# Reading a Nanobody Interface on a DUF4440 Domain

The target is a DUF4440 domain-containing protein from Bacillales, shown here as a sequence that may be a single domain of it.

Target sequence: MENESAALKKHLCQLEQMLLKPEIRSSPKEPEKLLADDFFEFGSSGVDEGGLNIRKMTLYDFKIHPLSENAVLPTFRVKDETRRQDTLRSSIWKFCDGRWQMFFHQGTLIKS

Starting nanobody, numbered sequentially along the chain: EVQLVESGGGLVQAGGSLRLSCVASGISLEDSFNAWYRQPPGNERDWVATIGDGFISYADSVKGRFTVSRDNAKNTLYLQMNSLEPEDTATYYCWDQRNGIWGQGTLVTVSS

Predicted complex (target, then binder):
């Protein structure tokens, strides 16, 4: 059993859930900053969004796809009950400066 | 009460060794990624080493001299520091990425 893959999946799932909280996302300068300095993202429908709707969002169907020893592609769904929208999400996480940091995120709106 | 408490710092001569400990309370280190960082006097906090299940990585400046380890039964992170040099003088902090929590730090002073 590849314990490394299971532990990393659990770890990144928890970090993705934390990033649904805006105070975590805007954490400015410590290693607790989860976003890479060169982070970029595309929002739902191709529009970048910094929306704050943490009360009613649920992450599910989380999977990881290792790209290298230091880079991983998680894929998952987010149910946004506040906006009545579901999205498919993907991210690229890199191990950099001692920690896993999100380099890229993209969401795609799903018709419910 | 969630906290990380470092210990084991002190004054040591160049070429000497120290072992730092970081005991976690209120959270589990298992399945997380944990790291040691250090802040030299008047400088920014620098990464030293990171450990997760099946994953260990070191900054280039400490490779071969420092060893990070974790005892999940004792919920404790360790840093064995050998062949210490004056430039290793810093406050050493442990960190848990899953919970975004830092310890208070333990001072290591390496004299020539």
């Amino acid at each position: 059993m590849e314990n490394e893959s299971a532990a990393l999946k659990k770890h990144l799932c928890q970090l993705e859930q934390m990033l649904l909280k805006p105070e975590i996302r805007s954490s400015p300068k410590e290693p607790e900053k989860l976003l890479a300095d060169d982070f970029f993202e595309f929002g739902s429908s191709g529009v970048d969004e910094g929306g704050l709707n943490i009360r009613k969002m649920t992450l599910y169907d989380f999977k990881i796809h290792p790209l290298s020893e230091n880079a991983v592609l998680p894929t998952f769904r987010v149910k946004d009950e506040t906006r009545r929208q579901d999205t498919l999400r993907s991210s690229i996480w890199k191990f950099c400066d001692g920690r896993w940091q999100m380099f890229f995120h993209q969401g795609t709106l799903i018709k419910s | 009460e969630v906290q990380l408490v470092e210990s084991g710092g002190g004054l040591v001569q160049a070429g000497g060794s120290l072992r730092l400990s970081c005991v976690a309370s209120g959270i589990s280190l298992e399945d997380s990624f944990n790291a040691w960082y250090r802040q030299p006097p008047g400088n920014e906090r620098d990464w030293v080493a990171t450990i997760g299940d099946g994953f260990i990585s070191y900054a280039d400046s400490v490779k071969g001299r420092f060893t990070v380890s974790r005892d999940n039964a004792k919920n404790t992170l360790y840093l064995q520091m050998n062949s210490l040099e004056p430039e290793d003088t810093a406050t050493y902090y442990c960190w848990d990425q899953r919970n975004g929590i830092w310890g208070q730090g333990t001072l290591v002073t390496v004299s020539s």

Every structure and every binding outcome below is computed by structure prediction; none has been measured.

## 1. F33S and W95L

The first parent is the starting design. What happens if Phe33 in CDR1 becomes serine while Trp95 in CDR3 becomes leucine?

Prediction: the double replacement is a far poorer predicted binder, so the starting design remains the parent. In that parent, binder Phe33 lies against target Leu8, His11 and Trp100, while binder Trp95 covers target Pro31 and Arg99. With both aromatics gone, the nanobody no longer settles into a reliable placement, so there are no new contacts to read. A likely reason is the loss of broad aromatic surface, since serine is small and polar and leucine is smaller than tryptophan. The pair does not show which loss matters more.

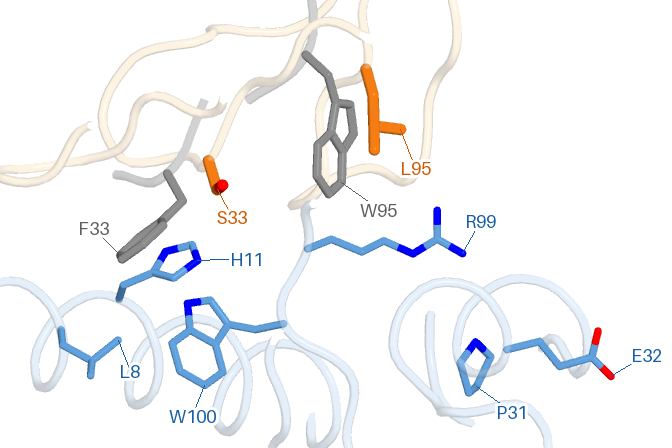
Close-up of F33S and W95L, with the old side chains in gray, the new ones in orange and target residues Leu8, His11, Pro31, Glu32, Arg99 and Trp100 in blue. Each close-up shows one of several predicted models, with close polar atoms joined by dashes; the text follows the consensus of the predictions, so the two can differ.

## 2. G52L and S57R

Two CDR2 positions change next. Can the starting design gain from leucine in place of Gly52 and arginine in place of Ser57?

Prediction: yes, the modelled interface improves, and this double variant becomes the parent. Gly52 has no steady contact with the target, whereas Leu52 rests on Ala7 and His11. Ser57 touches only Phe95; Arg57 keeps that contact and adds a salt bridge with target Glu4. The whole pose also shifts. Binder Phe33 leaves Leu8 but gains Gly98 and Arg99, Phe55 reaches Glu4, Asp31 loses its packing against Lys10, and Gln97 loses its packing against His11. The gain plausibly comes from added nonpolar surface and a new pairing of opposite charges, though the two replacements are not separated.

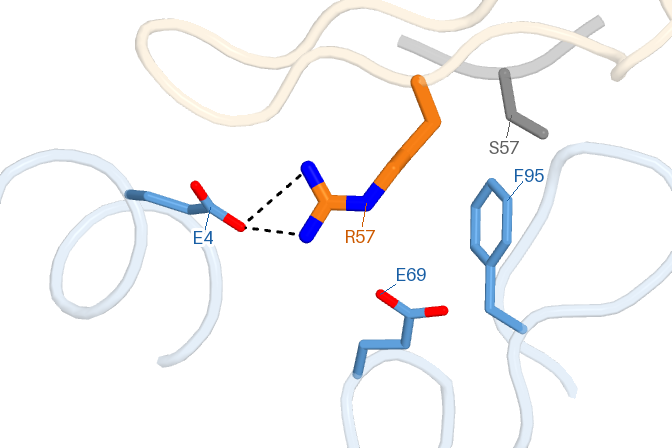
Close-up of S57R, with target residues Glu4, Glu69 and Phe95.

## 3. D53N and W95S

Does the new parent tolerate asparagine at Asp53 in CDR2 together with serine at Trp95 in CDR3?

Prediction: no, the modelled interface deteriorates severely, and the parent stays. Asp53 only grazes target Ala7 beforehand, while Trp95 covers Pro31 and Arg99. Afterwards the complex has no dependable arrangement, so neither new residue can be assigned a contact. The more substantial contact at risk is that of Trp95, and serine offers far less surface to replace it. That makes the tryptophan the likelier source of trouble, but D53N is never tried alone.

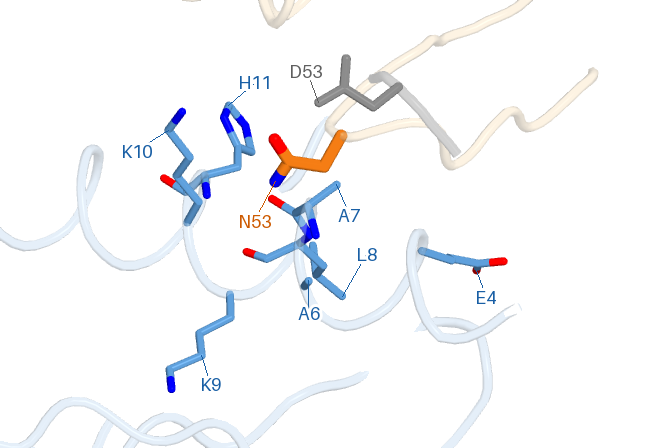
Close-up of D53N, the variant laid onto the earlier design's pose, with target residues Glu4, Ala6, Ala7, Leu8, Lys9, Lys10 and His11.

## 4. R57L and Q97S

Suppose Arg57 in CDR2 gives up its charge for leucine, and Gln97 in CDR3 is shortened to serine. Is the parent still matched?

Prediction: the variant is expected to be a much weaker binder, and the parent is kept. Arg57 has been bridging to target Glu4 and lying against Phe95, and Gln97 has been hydrogen-bonding to His11. The prediction then loses its grip on where the nanobody sits. Leucine cannot form a salt bridge, and serine has a shorter reach than glutamine, so both polar links are plausibly at risk. Which loss dominates remains open.

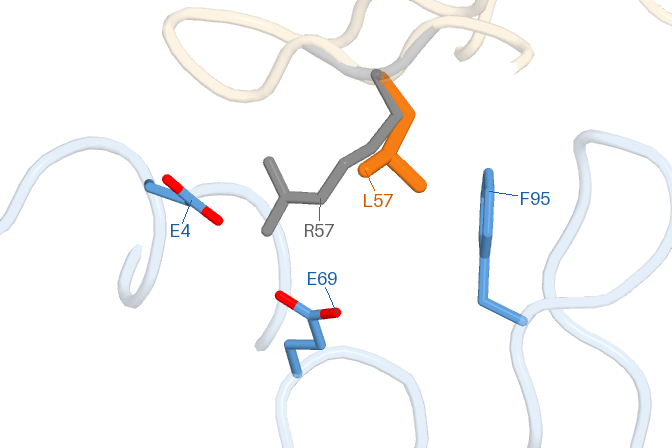
Close-up of R57L, the variant laid onto the earlier design's pose, with target residues Glu4, Glu69 and Phe95.

## 5. L52V and R57K

These replacements look conservative: valine for Leu52 and lysine for Arg57, both in CDR2. Are they mild in effect?

Prediction: far from it; this is a much poorer predicted binder, and the parent is unchanged. Leu52 rests on Ala7 and His11, but Val52 merely brushes Ala7. Lys57 still touches Phe95, yet it exchanges the Glu4 salt bridge for hydrogen bonds to Asn70 and to the backbone of Glu69. Binder Phe55 also loses Glu4. Valine's smaller side chain may account for the thinner contact at position 52. The contacts alone do not explain why the drop is so large, and the two replacements cannot be ranked.

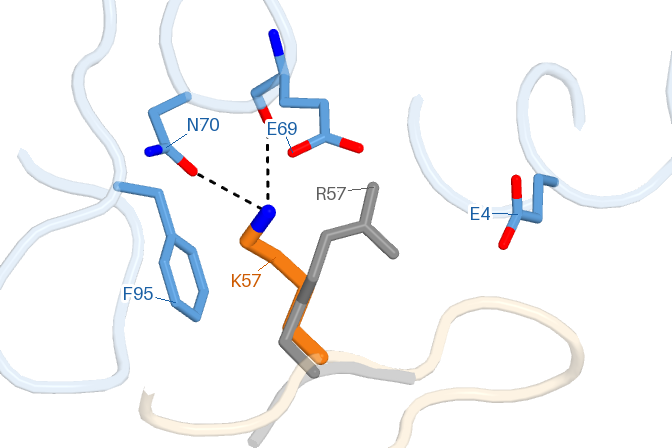
Close-up of R57K, with target residues Glu4, Glu69, Asn70 and Phe95.

## 6. T50S and R98L

What if Thr50 in CDR2 is trimmed to serine and Arg98 in CDR3 becomes leucine?

Prediction: the modelled interface improves, and this variant is the new parent. Ser50 preserves what Thr50 did, touching Phe95 and hydrogen-bonding to the backbone of Gly98. The clearer change is at position 98: Arg98 has no steady contact, while Leu98 settles against Gln14 and Met18 on a target helix. Around them, Phe33 gains Phe95 but leaves Gly98, Leu52 gains Leu8, and Tyr37 gains Pro31. Arg57 loses its salt bridge with Glu4, and Phe55 loses contact with that residue. Leucine's nonpolar side chain suits a neighbor like Met18, a plausible source of the gain, though T50S may contribute.

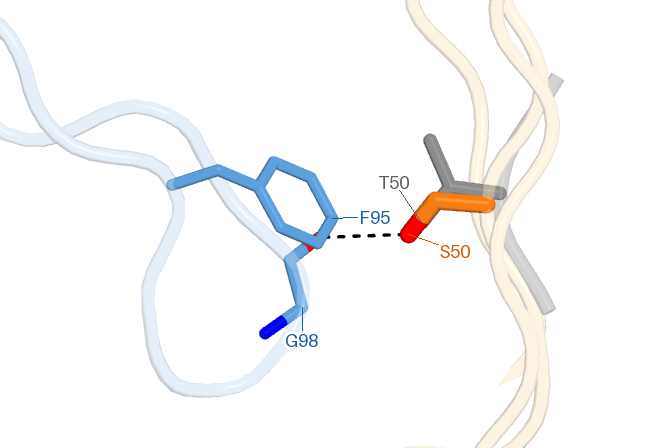
Close-up of T50S, with target residues Phe95 and Gly98.

## 7. D31G

Asp31 in CDR1 is replaced by glycine, which has no side chain to offer. How much does the parent lose?

Prediction: almost nothing; the variant is about level as a predicted binder, and the parent is retained. Asp31 forms a salt bridge with target Lys10, and Gly31 has no steady contact at all. Elsewhere, Phe55 moves from Phe95 and Trp100 to Asn3 and Glu4, and Tyr37 leaves Pro31. The salt bridge therefore seems to contribute little overall here, perhaps because the new contacts offset its loss.

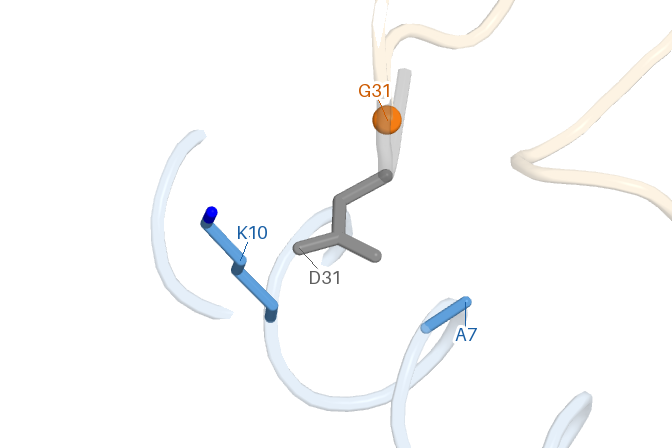
Close-up of D31G, with target residues Ala7 and Lys10.

## 8. S50R

Could a long, positively charged arginine do more than the small Ser50 in CDR2?

Prediction: the single replacement is expected to make a much weaker binder, so the parent stands. Arg50 does find a partner, a salt bridge with Glu4, and it still touches Phe95. What disappears is Ser50's hydrogen bond to the backbone of Gly98. Phe55 again leaves Phe95 and Trp100, this time for Asn3, Glu4 and Ala7. A very similar move accompanies the neutral D31G, so it is unlikely to explain the fall by itself. A better inference is that a bulky charged side chain suits this position poorly, even when it finds an opposite charge.

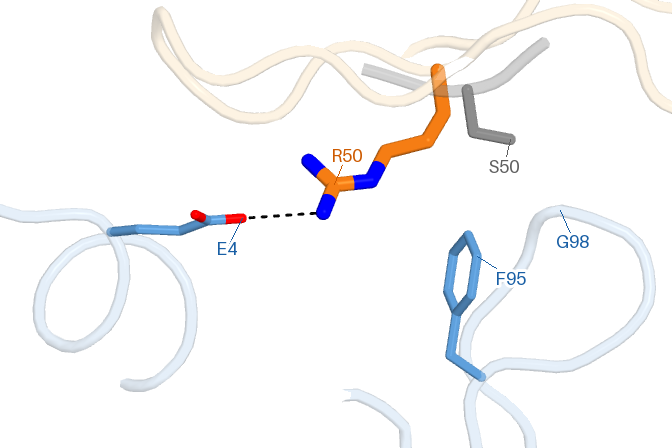
Close-up of S50R, with target residues Glu4, Phe95 and Gly98.

## 9. L52R

Now arginine takes the place of Leu52, also in CDR2. Does it meet the same fate?

Prediction: no, the result is about even with the parent, which is kept. Leu52 lies against Ala7, Leu8 and His11. Arg52 gives up the two nonpolar residues, stays on His11, and hydrogen-bonds to His11 and Gln14. It also sits close to Lys10, which carries a like charge. Nearby, Arg57 regains its bridge to Glu4, while Phe33 loses Phe95 and Trp100. New polar bonds may roughly compensate for the lost nonpolar contact and the charge repulsion.

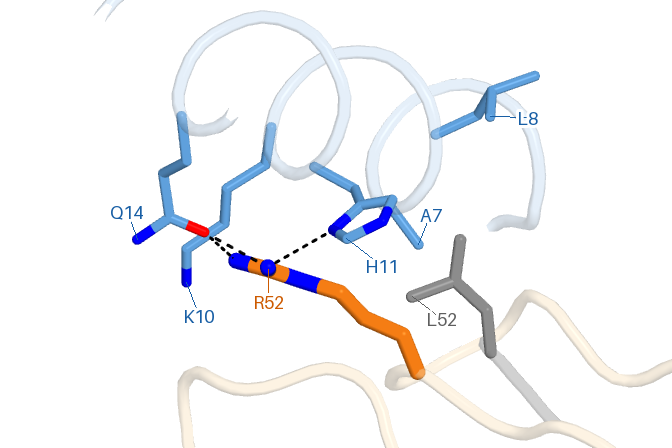
Close-up of L52R, with target residues Ala7, Leu8, Lys10, His11 and Gln14.

## 10. F33H and Q97N

Histidine keeps a ring at position 33, and asparagine keeps glutamine's amide at position 97. Is keeping the chemistry enough?

Prediction: it is not; the modelled interface deteriorates sharply, and the parent remains. His33 stays on His11, Phe95 and Arg99 but loses Trp100. Asn97 keeps its hydrogen bond to His11, yet it drops Leu15, Leu34 and the bond to the backbone of Trp100. Tyr37, Trp95 and Trp102 all leave Pro31 as well. Asparagine is shorter than glutamine, which may explain its narrower set of contacts, but the blame cannot be divided between the two positions.

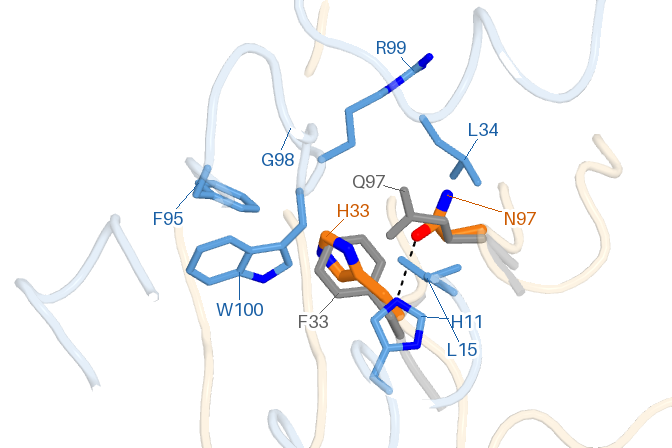
Close-up of F33H and Q97N, with target residues His11, Leu15, Leu34, Phe95, Gly98, Arg99 and Trp100.

## 11. W95Y and Q97V

Both replacements are in CDR3: tyrosine for Trp95 and valine for Gln97. Can the parent absorb them?

Prediction: the pair is a plainly poorer predicted binder, and the parent holds its place. Tyr95 stays on Pro31 but loses Arg99. Val97 only skims His11, where Gln97 hydrogen-bonds to it and to the backbone of Trp100 while also touching Leu15 and Leu34. Other contacts go too: Phe33 with Arg99, Ser50 with the Gly98 backbone, and the salt bridge between Arg57 and Glu69. Valine's side chain cannot hydrogen-bond, a likely part of the loss, with W95Y as a possible contributor.

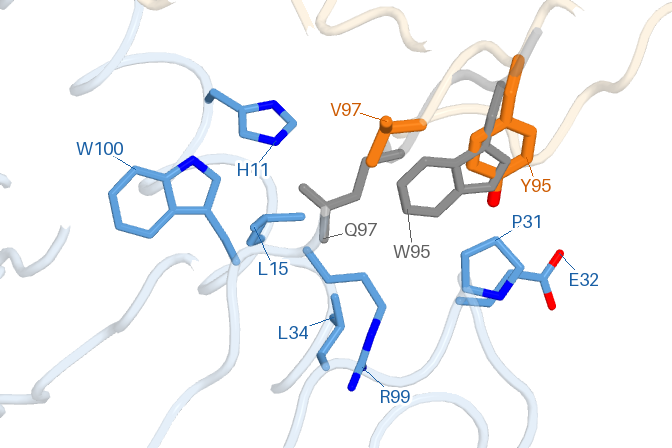
Close-up of W95Y and Q97V, with target residues His11, Leu15, Pro31, Glu32, Leu34, Arg99 and Trp100.

## 12. A35K and F55I

How does the parent respond to lysine at Ala35 in CDR1 and isoleucine at Phe55 in CDR2?

Prediction: the response is a collapse to a much weaker expected binder, and the parent is unchanged. Ala35 only just meets target Gly98, while Phe55 lies against Phe95 and Trp100. With both replaced, no trustworthy binding pose emerges. Lysine brings length and charge to a spot held by a tiny side chain, and isoleucine removes an aromatic ring facing two others. Either could be responsible.

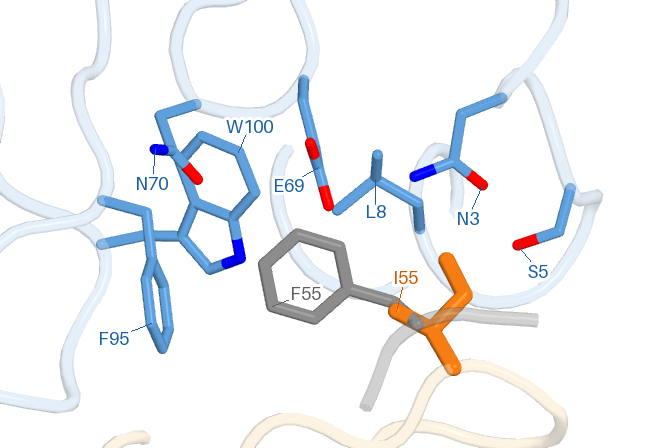
Close-up of F55I, with target residues Asn3, Ser5, Leu8, Glu69, Asn70, Phe95 and Trp100.

## 13. R57H and Q97V

Valine returns at position 97, now accompanied by histidine at Arg57 in CDR2. What does the parent lose this time?

Prediction: a great deal; the modelled interface deteriorates severely, and the parent carries on. Arg57 is well occupied in this parent, with a salt bridge to Glu69, hydrogen bonds to Asn70 and the Glu69 backbone, and contact with Phe95. Gln97 has the His11 and Trp100 bonds already described. In the variant, the nanobody's position on the target becomes uncertain. Histidine is shorter than arginine and less reliably charged, so it may not sustain those links, but Q97V clouds the reading.

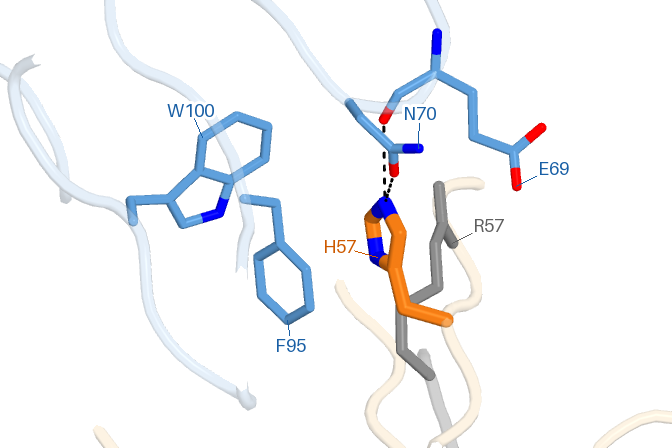
Close-up of R57H, with target residues Glu69, Asn70, Phe95 and Trp100.

## 14. G100D

Gly100 in CDR3 has no side chain to speak of. Does giving it the negative charge of aspartate help or hurt?

Prediction: it helps, giving a stronger expected binder, and G100D joins the parent. Gly100 barely meets target Glu32, whereas Asp100 forms a salt bridge with Lys33 and lies against it. The trade is visible nearby: Tyr37, Trp95 and Trp102 all lose Pro31. Because this replacement stands alone, the gain belongs to it, and the new pairing of opposite charges is the likely reason. It also suggests that those Pro31 contacts can be given up when something useful replaces them.

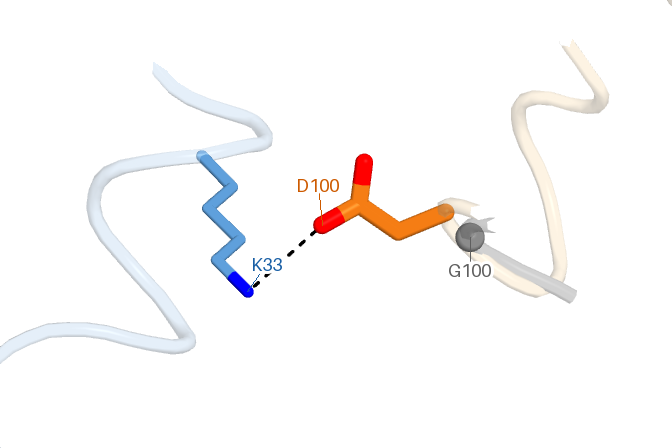
Close-up of G100D, with target residue Lys33.

## 15. S50T and L52Y

Threonine returns at position 50, and tyrosine replaces Leu52, both in CDR2. Is the improved parent improved again?

Prediction: no, this is a far poorer predicted binder, and the parent is kept. Thr50 makes the same contacts as Ser50, with Phe95 and the Gly98 backbone. Tyr52 keeps Ala7 and His11 and gains a hydrogen bond to Gln14, but loses Leu8. Asp31 parts from Lys10 and Phe33 from Phe95, while Arg57 bridges to Glu4. Tyrosine's larger, more polar side chain may fit less well than leucine, yet the listed contacts do not fully account for so large a drop.

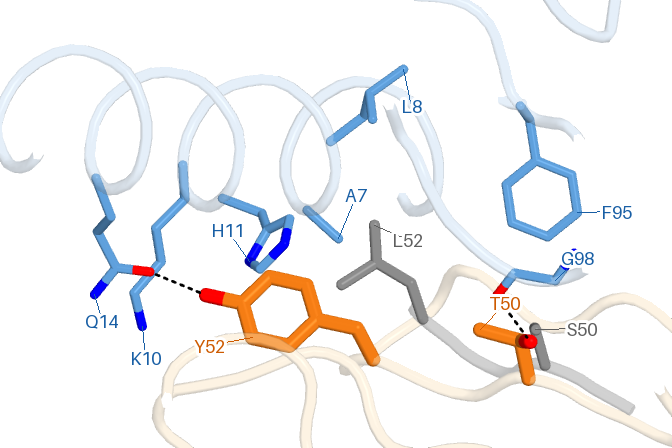
Close-up of S50T and L52Y, with target residues Ala7, Leu8, Lys10, His11, Gln14, Phe95 and Gly98.

## 16. L98T

Can threonine stand in for Leu98 in CDR3?

Prediction: not without cost; the modelled interface plainly deteriorates, and the parent stays. Leu98 lies against Gln14 and Met18. Thr98 loses both and hydrogen-bonds to His11 instead, while Phe33 picks up Gly98. As the only replacement, it gives a clean comparison: the added hydrogen bond does not make up for what is lost. The probable reason is threonine's smaller nonpolar surface.

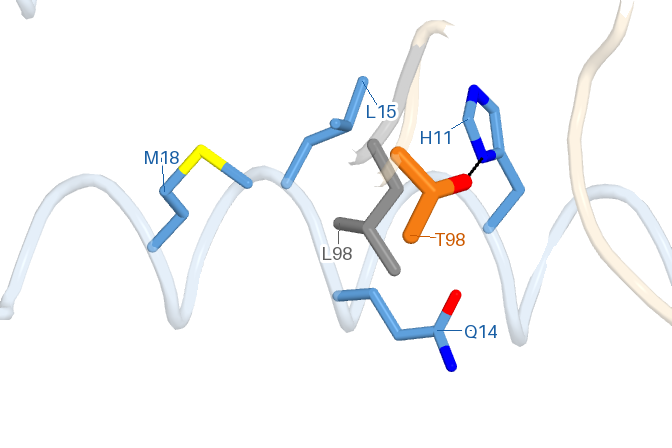
Close-up of L98T, with target residues His11, Gln14, Leu15 and Met18.

## 17. F33Q and L98T

Threonine is at position 98 again, now with glutamine for Phe33 in CDR1. Does the second replacement rescue the first?

Prediction: it does not; the pair is expected to be a weaker binder than the parent, which is retained. Gln33 stays on His11, Phe95 and Trp100, and hydrogen-bonds to Trp100 and the Gly98 backbone, but it loses Arg99. Thr98 bonds to His11 and keeps Gln14, though not Met18. Gln97 gains Leu15, and Asp100 now lies near Glu30, a like charge. L98T alone already gives a plain loss, so the pair does not establish that F33Q adds harm, only that its new hydrogen bonds bring no recovery to the parent's level.

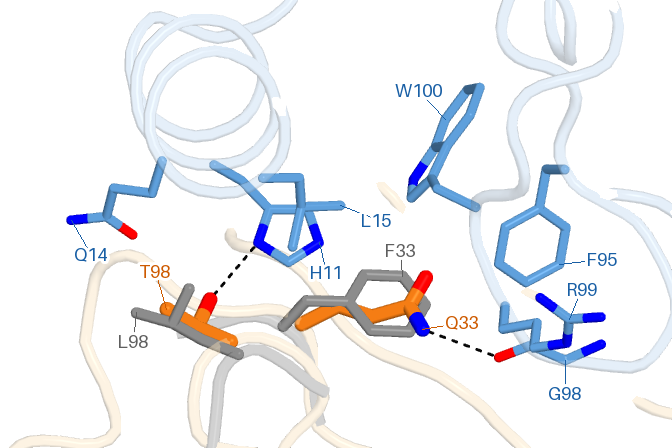
Close-up of F33Q and L98T, with target residues His11, Gln14, Leu15, Phe95, Gly98, Arg99 and Trp100.

## 18. L52I and W95R

What follows when Leu52 in CDR2 becomes its isomer isoleucine, and Trp95 in CDR3 becomes arginine?

Prediction: the result is a much poorer predicted binder, and the parent is unchanged. Ile52 keeps Ala7 and His11 but loses Leu8. Trp95 lies against Arg99, whereas Arg95 places a like charge near it. Asp31 loses its packing on Lys10, Ser50 and Phe55 both leave Phe95, and Phe55 turns toward Asn3 and Glu4. Charge repulsion at position 95 is a plausible cause, but L52I is not cleared of a share.

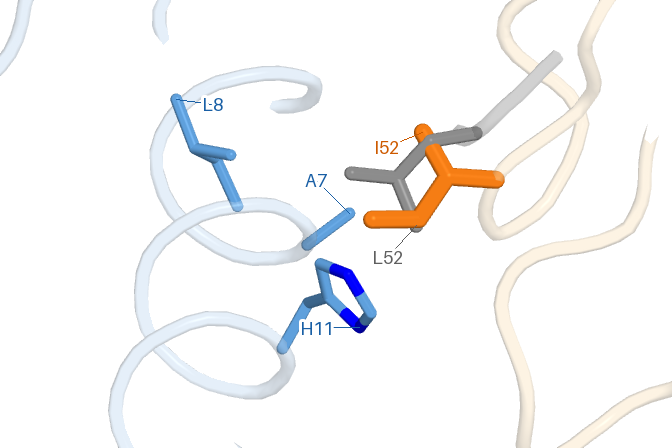
Close-up of L52I, with target residues Ala7, Leu8 and His11.

## The resulting design

The overall best is the parent that emerges from G100D. It carries G52L, S57R, T50S, R98L and G100D, and it is a far better predicted binder than the starting design.

Final nanobody: EVQLVESGGGLVQAGGSLRLSCVASGISLEDSFNAWYRQPPGNERDWVASILDGFIRYADSVKGRFTVSRDNAKNTLYLQMNSLEPEDTATYYCWDQLNDIWGQGTLVTVSS

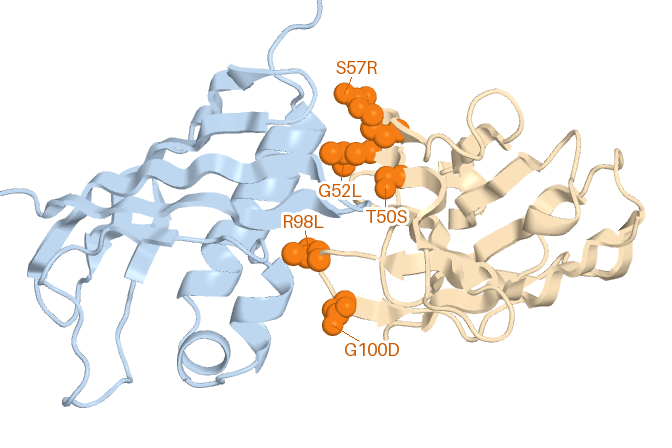
The whole final complex, with the target in pale blue, the binder in pale orange and the side chains that differ from the start as orange spheres.

## What this target wants from a binder

The predictions favor a mostly nonpolar and aromatic core with well-placed polar links around it. Phe33 and Phe55 face target Phe95 and Trp100, and Trp95 covers Arg99. No replacement at these three positions yields a gain, so keeping the aromatics is the safer choice, though every test there involves a companion replacement. Arginine at 95 looks especially unattractive beside Arg99.

Position 50 favors a small side chain that can hydrogen-bond to the Gly98 backbone; arginine there is clearly disfavored. At 52, leucine suits Ala7, Leu8 and His11, and arginine is about as good. Valine, tyrosine and isoleucine appear only in losing pairs, so doubt remains about each.

Position 57 favors arginine, which can reach Glu4 or Glu69, while leucine, lysine and histidine all sit in failing pairs. Gln97, linked to His11 and the Trp100 backbone, is likewise best left alone on present evidence. Position 98 wants nonpolar leucine against Gln14 and Met18, not threonine. Position 100 wants a negative charge for Lys33, the clearest single gain. Asp31, despite its salt bridge with Lys10, appears dispensable.

The broader lesson is to judge a new contact by what it displaces: Arg50 gains a salt bridge and Thr98 a hydrogen bond, yet both are predicted to weaken binding.